The target is a DUF1127 domain-containing protein from Aliiroseovarius sediminilitoris.

Target sequence: MTARSQGARSDRGFATITAYLMSKSLYELHLVTVRIGSKALAKAHIALKALQMTRMLSTLSKLSDHQLAQIGITRSDIPSYAEKLMKDD

Starting minibinder sequence: HELERRKKEIYNIMGTIIKIIIEEAGNDIKNVIEAGKKAGSPGAELATKLAILVIIIVSIQTIPKLVKAAKKRIKEVEKEFAEKKKNN

A model of the two together, with the target as the first chain:
Amino acid sequence: MTARSQGARSDRGFATITAYLMSKSLYELHLVTVRIGSKALAKAHIALKALQMTRMLSTLSKLSDHQLAQIGITRSDIPSYAEKLMKDD
Amino acid sequence: HELERRKKEIYNIMGTIIKIIIEEAGNDIKNVIEAGKKAGSPGAELATKLAILVIIIVSIQTIPKLVKAAKKRIKEVEKEFAEKKKNN
Repeated sequence: MTARSQGARSDRGFATITAYLMSKSLYELHLVTVRIGSKALAKAHIALKALQMTRMLSTLSKLSDHQLAQIGITRSDIPSYAEKLMKDD
Repeated sequence: HELERRKKEIYNIMGTIIKIIIEEAGNDIKNVIEAGKKAGSPGAELATKLAILVIIIVSIQTIPKLVKAAKKRIKEVEKEFAEKKKNN
């Protein structure tokens, strides 16, 4: 009873508890970061939008001039078209 | 008919756009994995997994925007042809 699977606890139980505590600590760190980092969240949002814009530019740039004309734009229009789509138009 | 040809071309472009995005995401994921292996640290492994998640999120968010734009273009073409028939 006092040993109460202490050996099993030492190997399997410690690994399980360690994994749980690591997850819990990362979650708590995330919560503190969110509360302090409204400015950091705004910067992350801007970065994510810039990455979406970059992907959109890259994809549209790989279309031929004919394909761009069929969707109603020229190759020089790609930056403004991508910006328009990012604004939900 | 001219209208149906224009619509078919826009649908084909929509498919091409989706294909390009999937190929770009796959290449980016491959490159990020290779860069993470070269660094070889526990921090590099975490950074690699986060980068893959970001690539997937960006790709998932970009596809609907472009599909919606293509559908809007199809409707504009239909409207253009309807107006041309009135002027006939």

All structures and binding outcomes described here are computed predictions, not measurements.

Is the L66M mutant of the starting design predicted to be the better binder? No, it is predicted to be worse, so the starting design remains the parent sequence. Leu66, in the binder's second helix, rests against the target's Met56 and Leu60, and methionine reaches the same partners. Nearby, binder Gln61 loses its hydrogen bond to target Gln52, while binder Lys65 leaves target Met86 and forms a salt bridge with Asp89. Branched leucine may fit this hydrophobic patch more firmly than flexible methionine does.

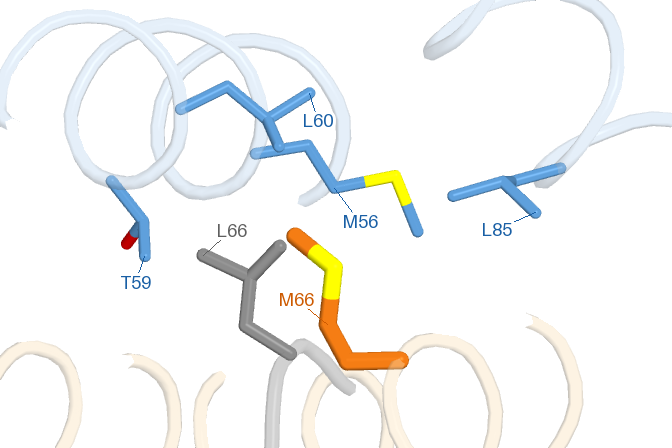
L66M beside target Met56, Thr59, Leu60 and Leu85, with the old side chain in gray, the new one in orange and target residues in blue. Only one of the repeated predictions is pictured each time, with dashes for its possible hydrogen bonds; only those that persist from model to model count as bonds in the text.

Does the combination E24M, D28N and A69L help or hurt? It hurts predicted binding badly and is dropped. In the parent sequence, Glu24 and Asp28 of the first helix form salt bridges with target Arg55, and Glu24 also reaches target Ser58, Thr59 and Lys62. Binder Ala69 sits against target Leu85. The mutant cannot be placed reliably on the target, so its contacts are unknown. Removing both acids or crowding position 69 could be responsible.

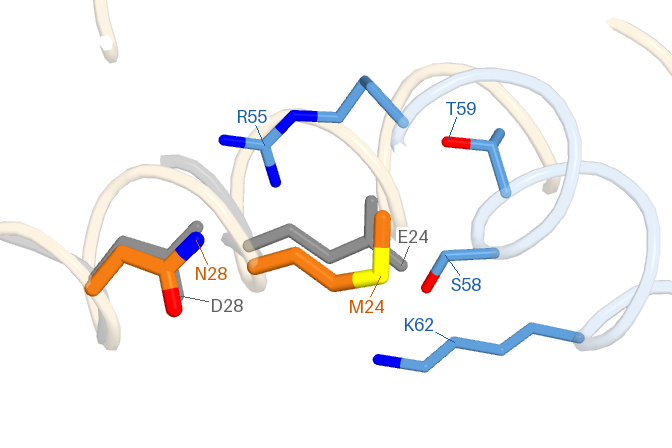
E24M and D28N, overlaid on the parent's pose, near target Arg55, Ser58, Thr59 and Lys62.

What happens to binding if we go with I57E? It is predicted to improve, and this mutant becomes the parent sequence. Ile57, in the binder's second helix, had no stable partner, and glutamate only grazes target His45. The binder shifts, however: its Glu9 moves a hydrogen bond from target Gln70 to His66, and its Ile17 moves from target Leu63 to Met56. A polar residue may suit this edge of the interface, though its own slight contact hardly explains the gain.

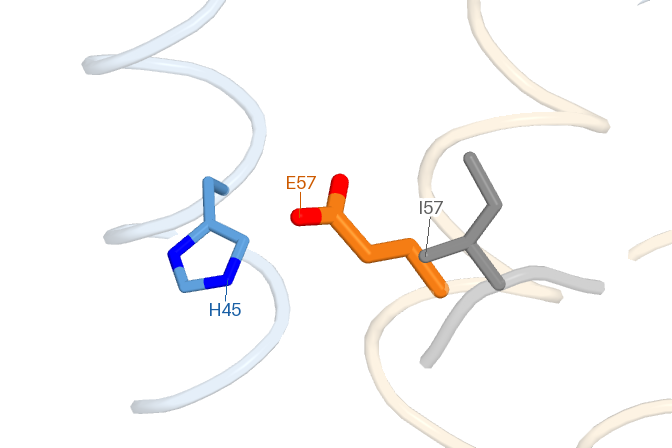
I57E near target His45, with the earlier binder overlaid on the new pose.

Can a mutant with E9V, L46Y and K49R out-bind the parent sequence? No, it is predicted to fall far short. In the binder's first helix, Val9 still touches target Gln70 but cannot make glutamate's hydrogen bond to His66. Neither Tyr46 nor Arg49 in the second helix finds a lasting partner. The pose moves, separating binder Val54 and Ile55 from target Ala44 and Leu48. Both the lost bond and the lost packing may contribute, but no single change can be blamed.

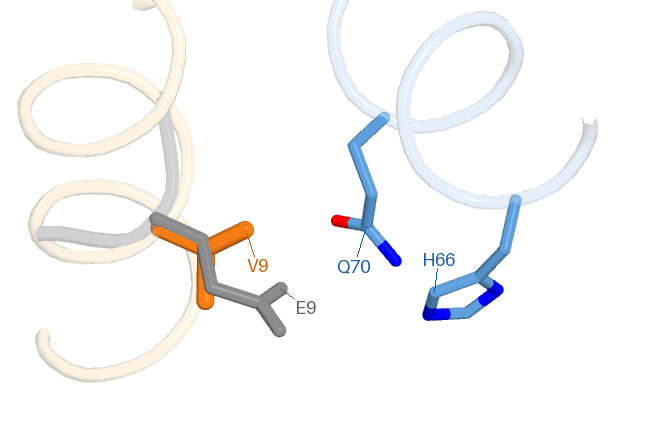
E9V beside target His66 and Gln70.

Is the mutant carrying I13V, L46D and A70L predicted to be the better binder? Yes, it is, and all three changes are carried forward. Binder Ala70 made no regular contact, whereas leucine reaches target Ile71. From the first helix, the smaller Val13 keeps target Gln67 and Ile71 but lets go of Leu63 and Gln70, and the binder resettles with its Ile17 on target Leu63. Binder Asp46 has no steady partner. Better hydrophobic cover for target Ile71 is a plausible reason, although the changes were not tested separately.

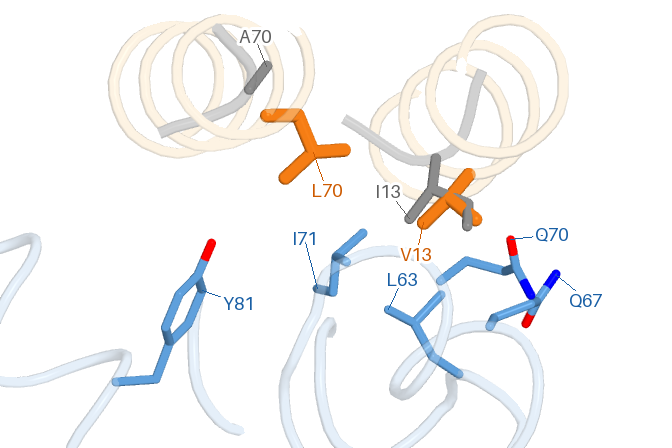
I13V and A70L among target Leu63, Gln67, Gln70, Ile71 and Tyr81.

Does making H1S, D46L and F81D together help or hurt? It helps in the prediction, giving a new parent sequence with leucine restored at position 46. Position 1 is the binder's tip, and 46 and 81 lie in its second helix. None engages the target consistently before or after, so the contacts do not explain this gain.

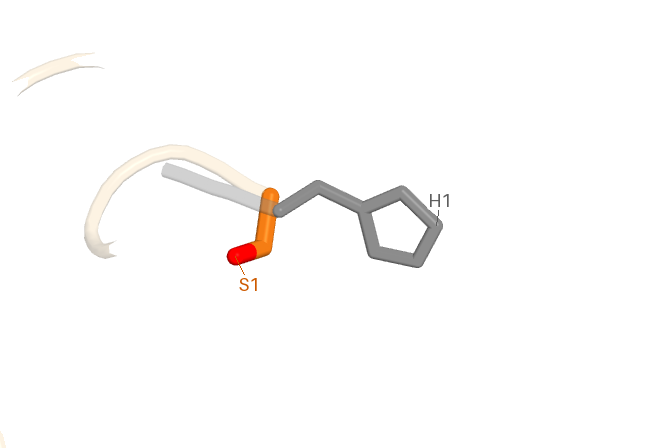
H1S, with no target residue near enough to be shown.

What happens to binding with E23K, Q61P and R73I? It is predicted to weaken, and the parent sequence stays. Binder position 23 has no stable contact either way. Binder Gln61 lay against target Gln52, which proline only brushes. Binder Ile73 keeps arginine's contact with target Ile71 but loses its hydrogen bond to the backbone of Gln70. These losses may matter, as may putting proline, which lacks a backbone amide hydrogen, inside the second helix.

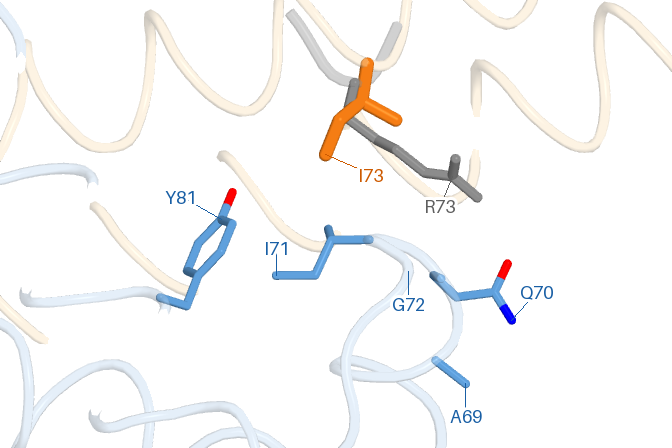
R73I near target Gln70, Ile71, Gly72 and Tyr81.

Can the E24P mutant out-bind the parent sequence? No, its predicted binding falls short. Binder Glu24 formed salt bridges with target Arg55 and Lys62 and hydrogen bonds with Ser58 and Thr59. Proline keeps none of these, and the neighbouring bridge from binder Asp28 to target Arg55 also disappears. That wider loss suggests that proline disturbs this end of the helix as well as removing a side chain's contacts.

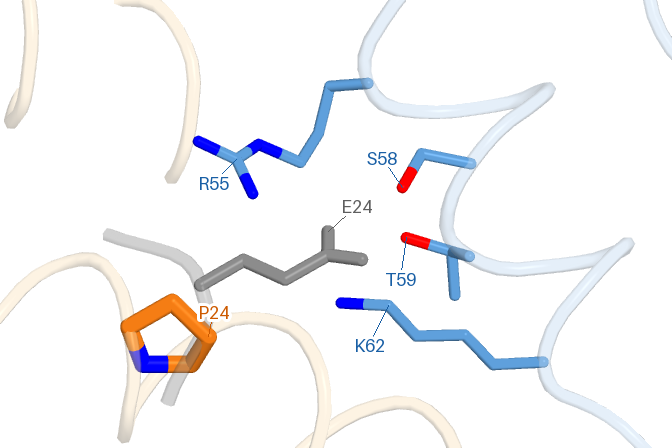
E24P facing target Arg55, Ser58, Thr59 and Lys62.

Is the mutant with V13I, M14I and K71D predicted to bind better? No, it comes out comparable and is not kept. Binder Ile13 touches target Leu63, Gln67 and Ile71, just as valine does in the current parent sequence. Binder positions 14 and 71 stay out of the interface. Position 13 appears to accept either branched hydrophobic residue.

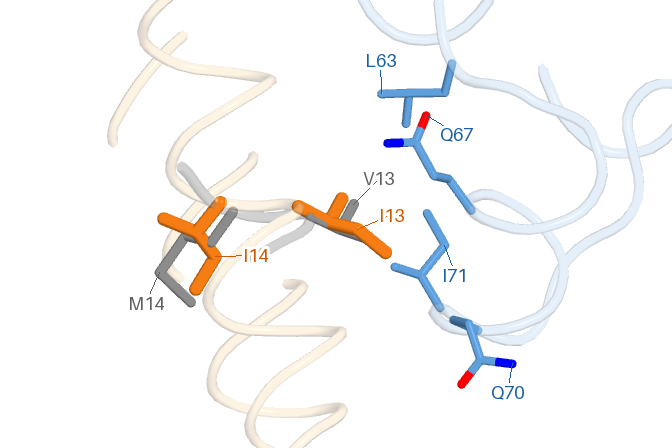
V13I and M14I with target Leu63, Gln67, Gln70 and Ile71.

Does the set V54A, L70Y and R73W help or hurt? It hurts, with a large predicted loss. Binder Trp73 keeps target Ile71 and adds packing and a hydrogen bond with Tyr81, but gives up arginine's bond to the target backbone. Binder Tyr70 loses leucine's contact with target Ile71, and Ala54 retains only a faint touch on target Leu48. Two large rings may be too much for this corner, so new contacts need not mean a better fit.

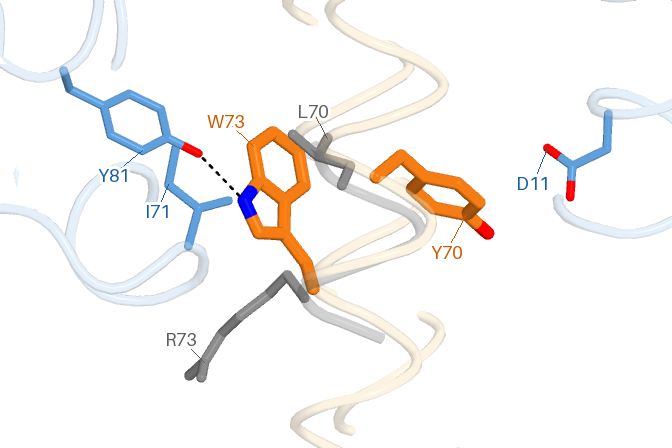
R73W and L70Y near target Asp11, Ile71 and Tyr81, with the earlier binder overlaid on the new pose.

What happens to binding if we choose E24K? Very little: the prediction is roughly unchanged, and glutamate stays. Lysine gives up the salt bridges and hydrogen bonds of binder Glu24 but still lies against target Arg55. Elsewhere, binder Lys65 gains a salt bridge to target Asp89, which may compensate. A negative charge at position 24 therefore seems dispensable, and proline's cost more likely came from distorting the helix or losing hold of target Arg55.

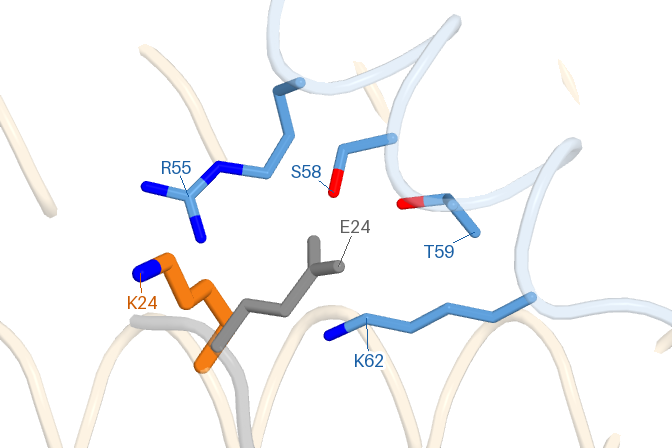
E24K facing target Arg55, Ser58, Thr59 and Lys62.

Can the K68N mutant out-bind the parent sequence? No, the two tie in the prediction, and lysine is retained. Lys68, in the binder's second helix, only skims target Asp88, and asparagine makes no lasting contact. There was apparently little to lose.

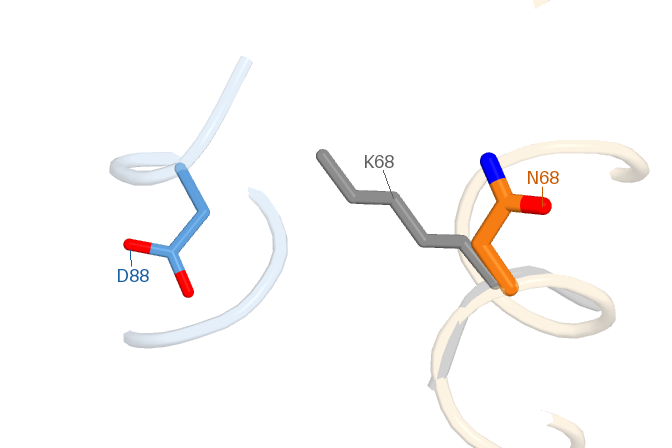
K68N near target Asp88.

Is a mutant combining E9Y, V13I and K68D predicted to be the better binder? No, it is about equal, so the parent sequence stands. Binder Tyr9 loses glutamate's hydrogen bond to target Gln70 and scarcely meets that residue. Binder Ile13 picks up target Gln70 in place of Leu63, and binder Asp68 loses the faint contact with target Asp88. Unless these effects cancel, the hydrogen bond from position 9 is not essential.

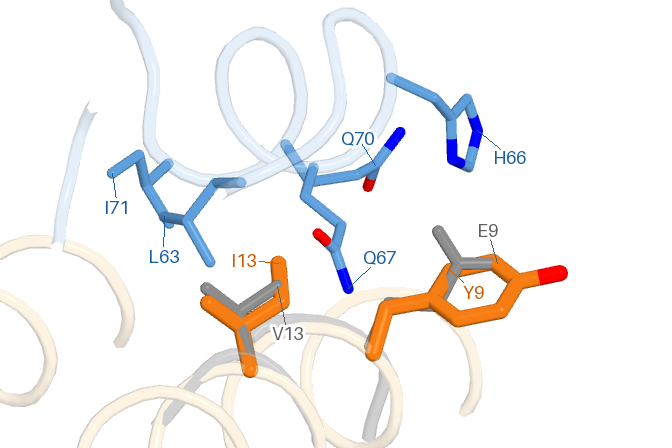
V13I and E9Y beside target Leu63, His66, Gln67, Gln70 and Ile71.

Do I17L, I20N and E24Q, all in the binder's first helix, help or hurt? They hurt predicted binding and are discarded. Leu17 keeps target Thr59 and Leu63 and adds Leu60, which binder Leu66 then loses. Asn20 hardly reaches target Thr59 and Lys62, where isoleucine had packed. Gln24 hydrogen-bonds to target Arg55 and Ser58 but forms no salt bridges. Since lysine was tolerated at position 24, the altered hydrophobic packing is the likelier cause, though this mutant cannot prove it.

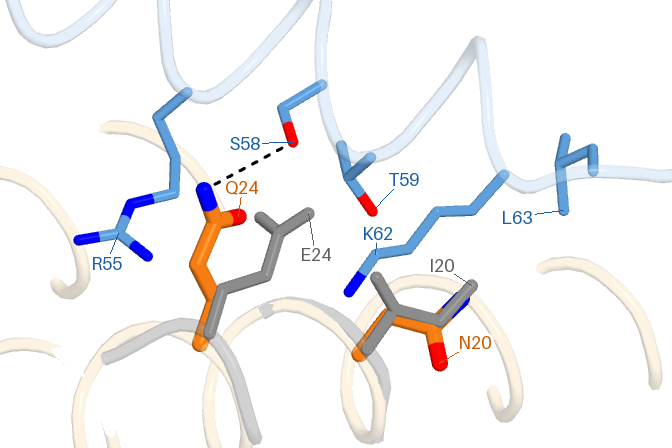
E24Q and I20N with target Arg55, Ser58, Thr59, Lys62 and Leu63.

What happens to binding with E9H, V13F and R73P? It is predicted to become far weaker, and none is kept. In the parent sequence, Glu9, Val13 and Arg73 gather around target Gln70 and Ile71. The mutant has no trustworthy bound pose to compare. A bulky ring at position 13 and a helix-breaking proline at 73 are both reasonable suspects.

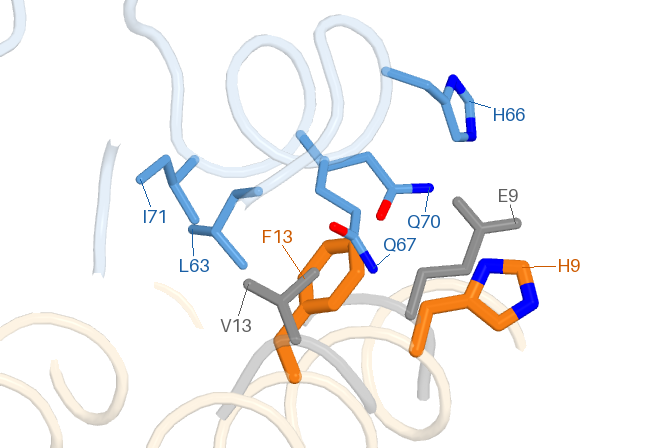
V13F and E9H with target Leu63, His66, Gln67, Gln70 and Ile71.

Can the mutant with I21V, Q61F and P64V out-bind the parent sequence? Yes, the prediction says it can, and the changes are kept. Binder Gln61 touched only target Gln52, whereas phenylalanine also reaches Met56 and Met86, whose flexible, sulfur-containing side chains suit an aromatic ring. Binder Val21 preserves isoleucine's contact with target Thr59, and binder Glu57 gains a hydrogen bond to target Gln52. Binder position 64 has no steady contact either way, but replacing proline may regularize the second helix. The ring and the helix could both contribute.

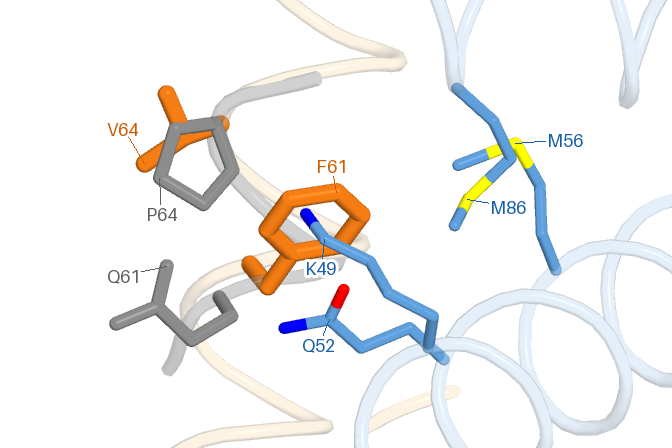
Q61F and P64V near target Lys49, Gln52, Met56 and Met86.

This last mutant is the best design overall, predicted to bind far better than the start and with a confidently modelled interface. It carries H1S, I13V, I21V, I57E, Q61F, P64V, A70L and F81D.

Final sequence: SELERRKKEIYNVMGTIIKIVIEEAGNDIKNVIEAGKKAGSPGAELATKLAILVIIEVSIFTIVKLVKALKKRIKEVEKEDAEKKKNN

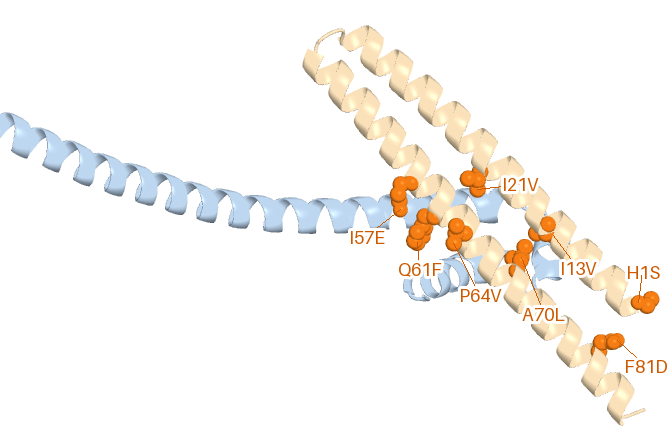
The final complex, with the target in pale blue, the binder in pale orange and side chains that differ from the start as orange spheres.

Against this target, the predictions favor a hydrophobic face built from both binder helices. On the first, branched aliphatic residues at 13, 17, 20 and 21 cover target Thr59, Leu63 and Ile71, with valine or isoleucine acceptable at 13. On the second, Val58 meets target Leu51, Ala69 meets target Leu85, and leucine is preferred to methionine at 66, against target Leu60. Phenylalanine at 61, against the target's methionines, and leucine at 70, against its Ile71, each arrived in a favored group of changes.

Around that face, the predictions favor glutamate over isoleucine at binder position 57. Every improved design also retains Glu24 and Asp28 beside target Arg55, and Arg73 beside target Ile71, although 24 tolerates lysine and positions 9 and 68 allow some variation. The predictions argue against proline at 24 and, less certainly because other changes came along, against proline at 61 or 73, a polar residue at 20, removing both acids near target Arg55, and large rings at binder positions 13, 70 and 73.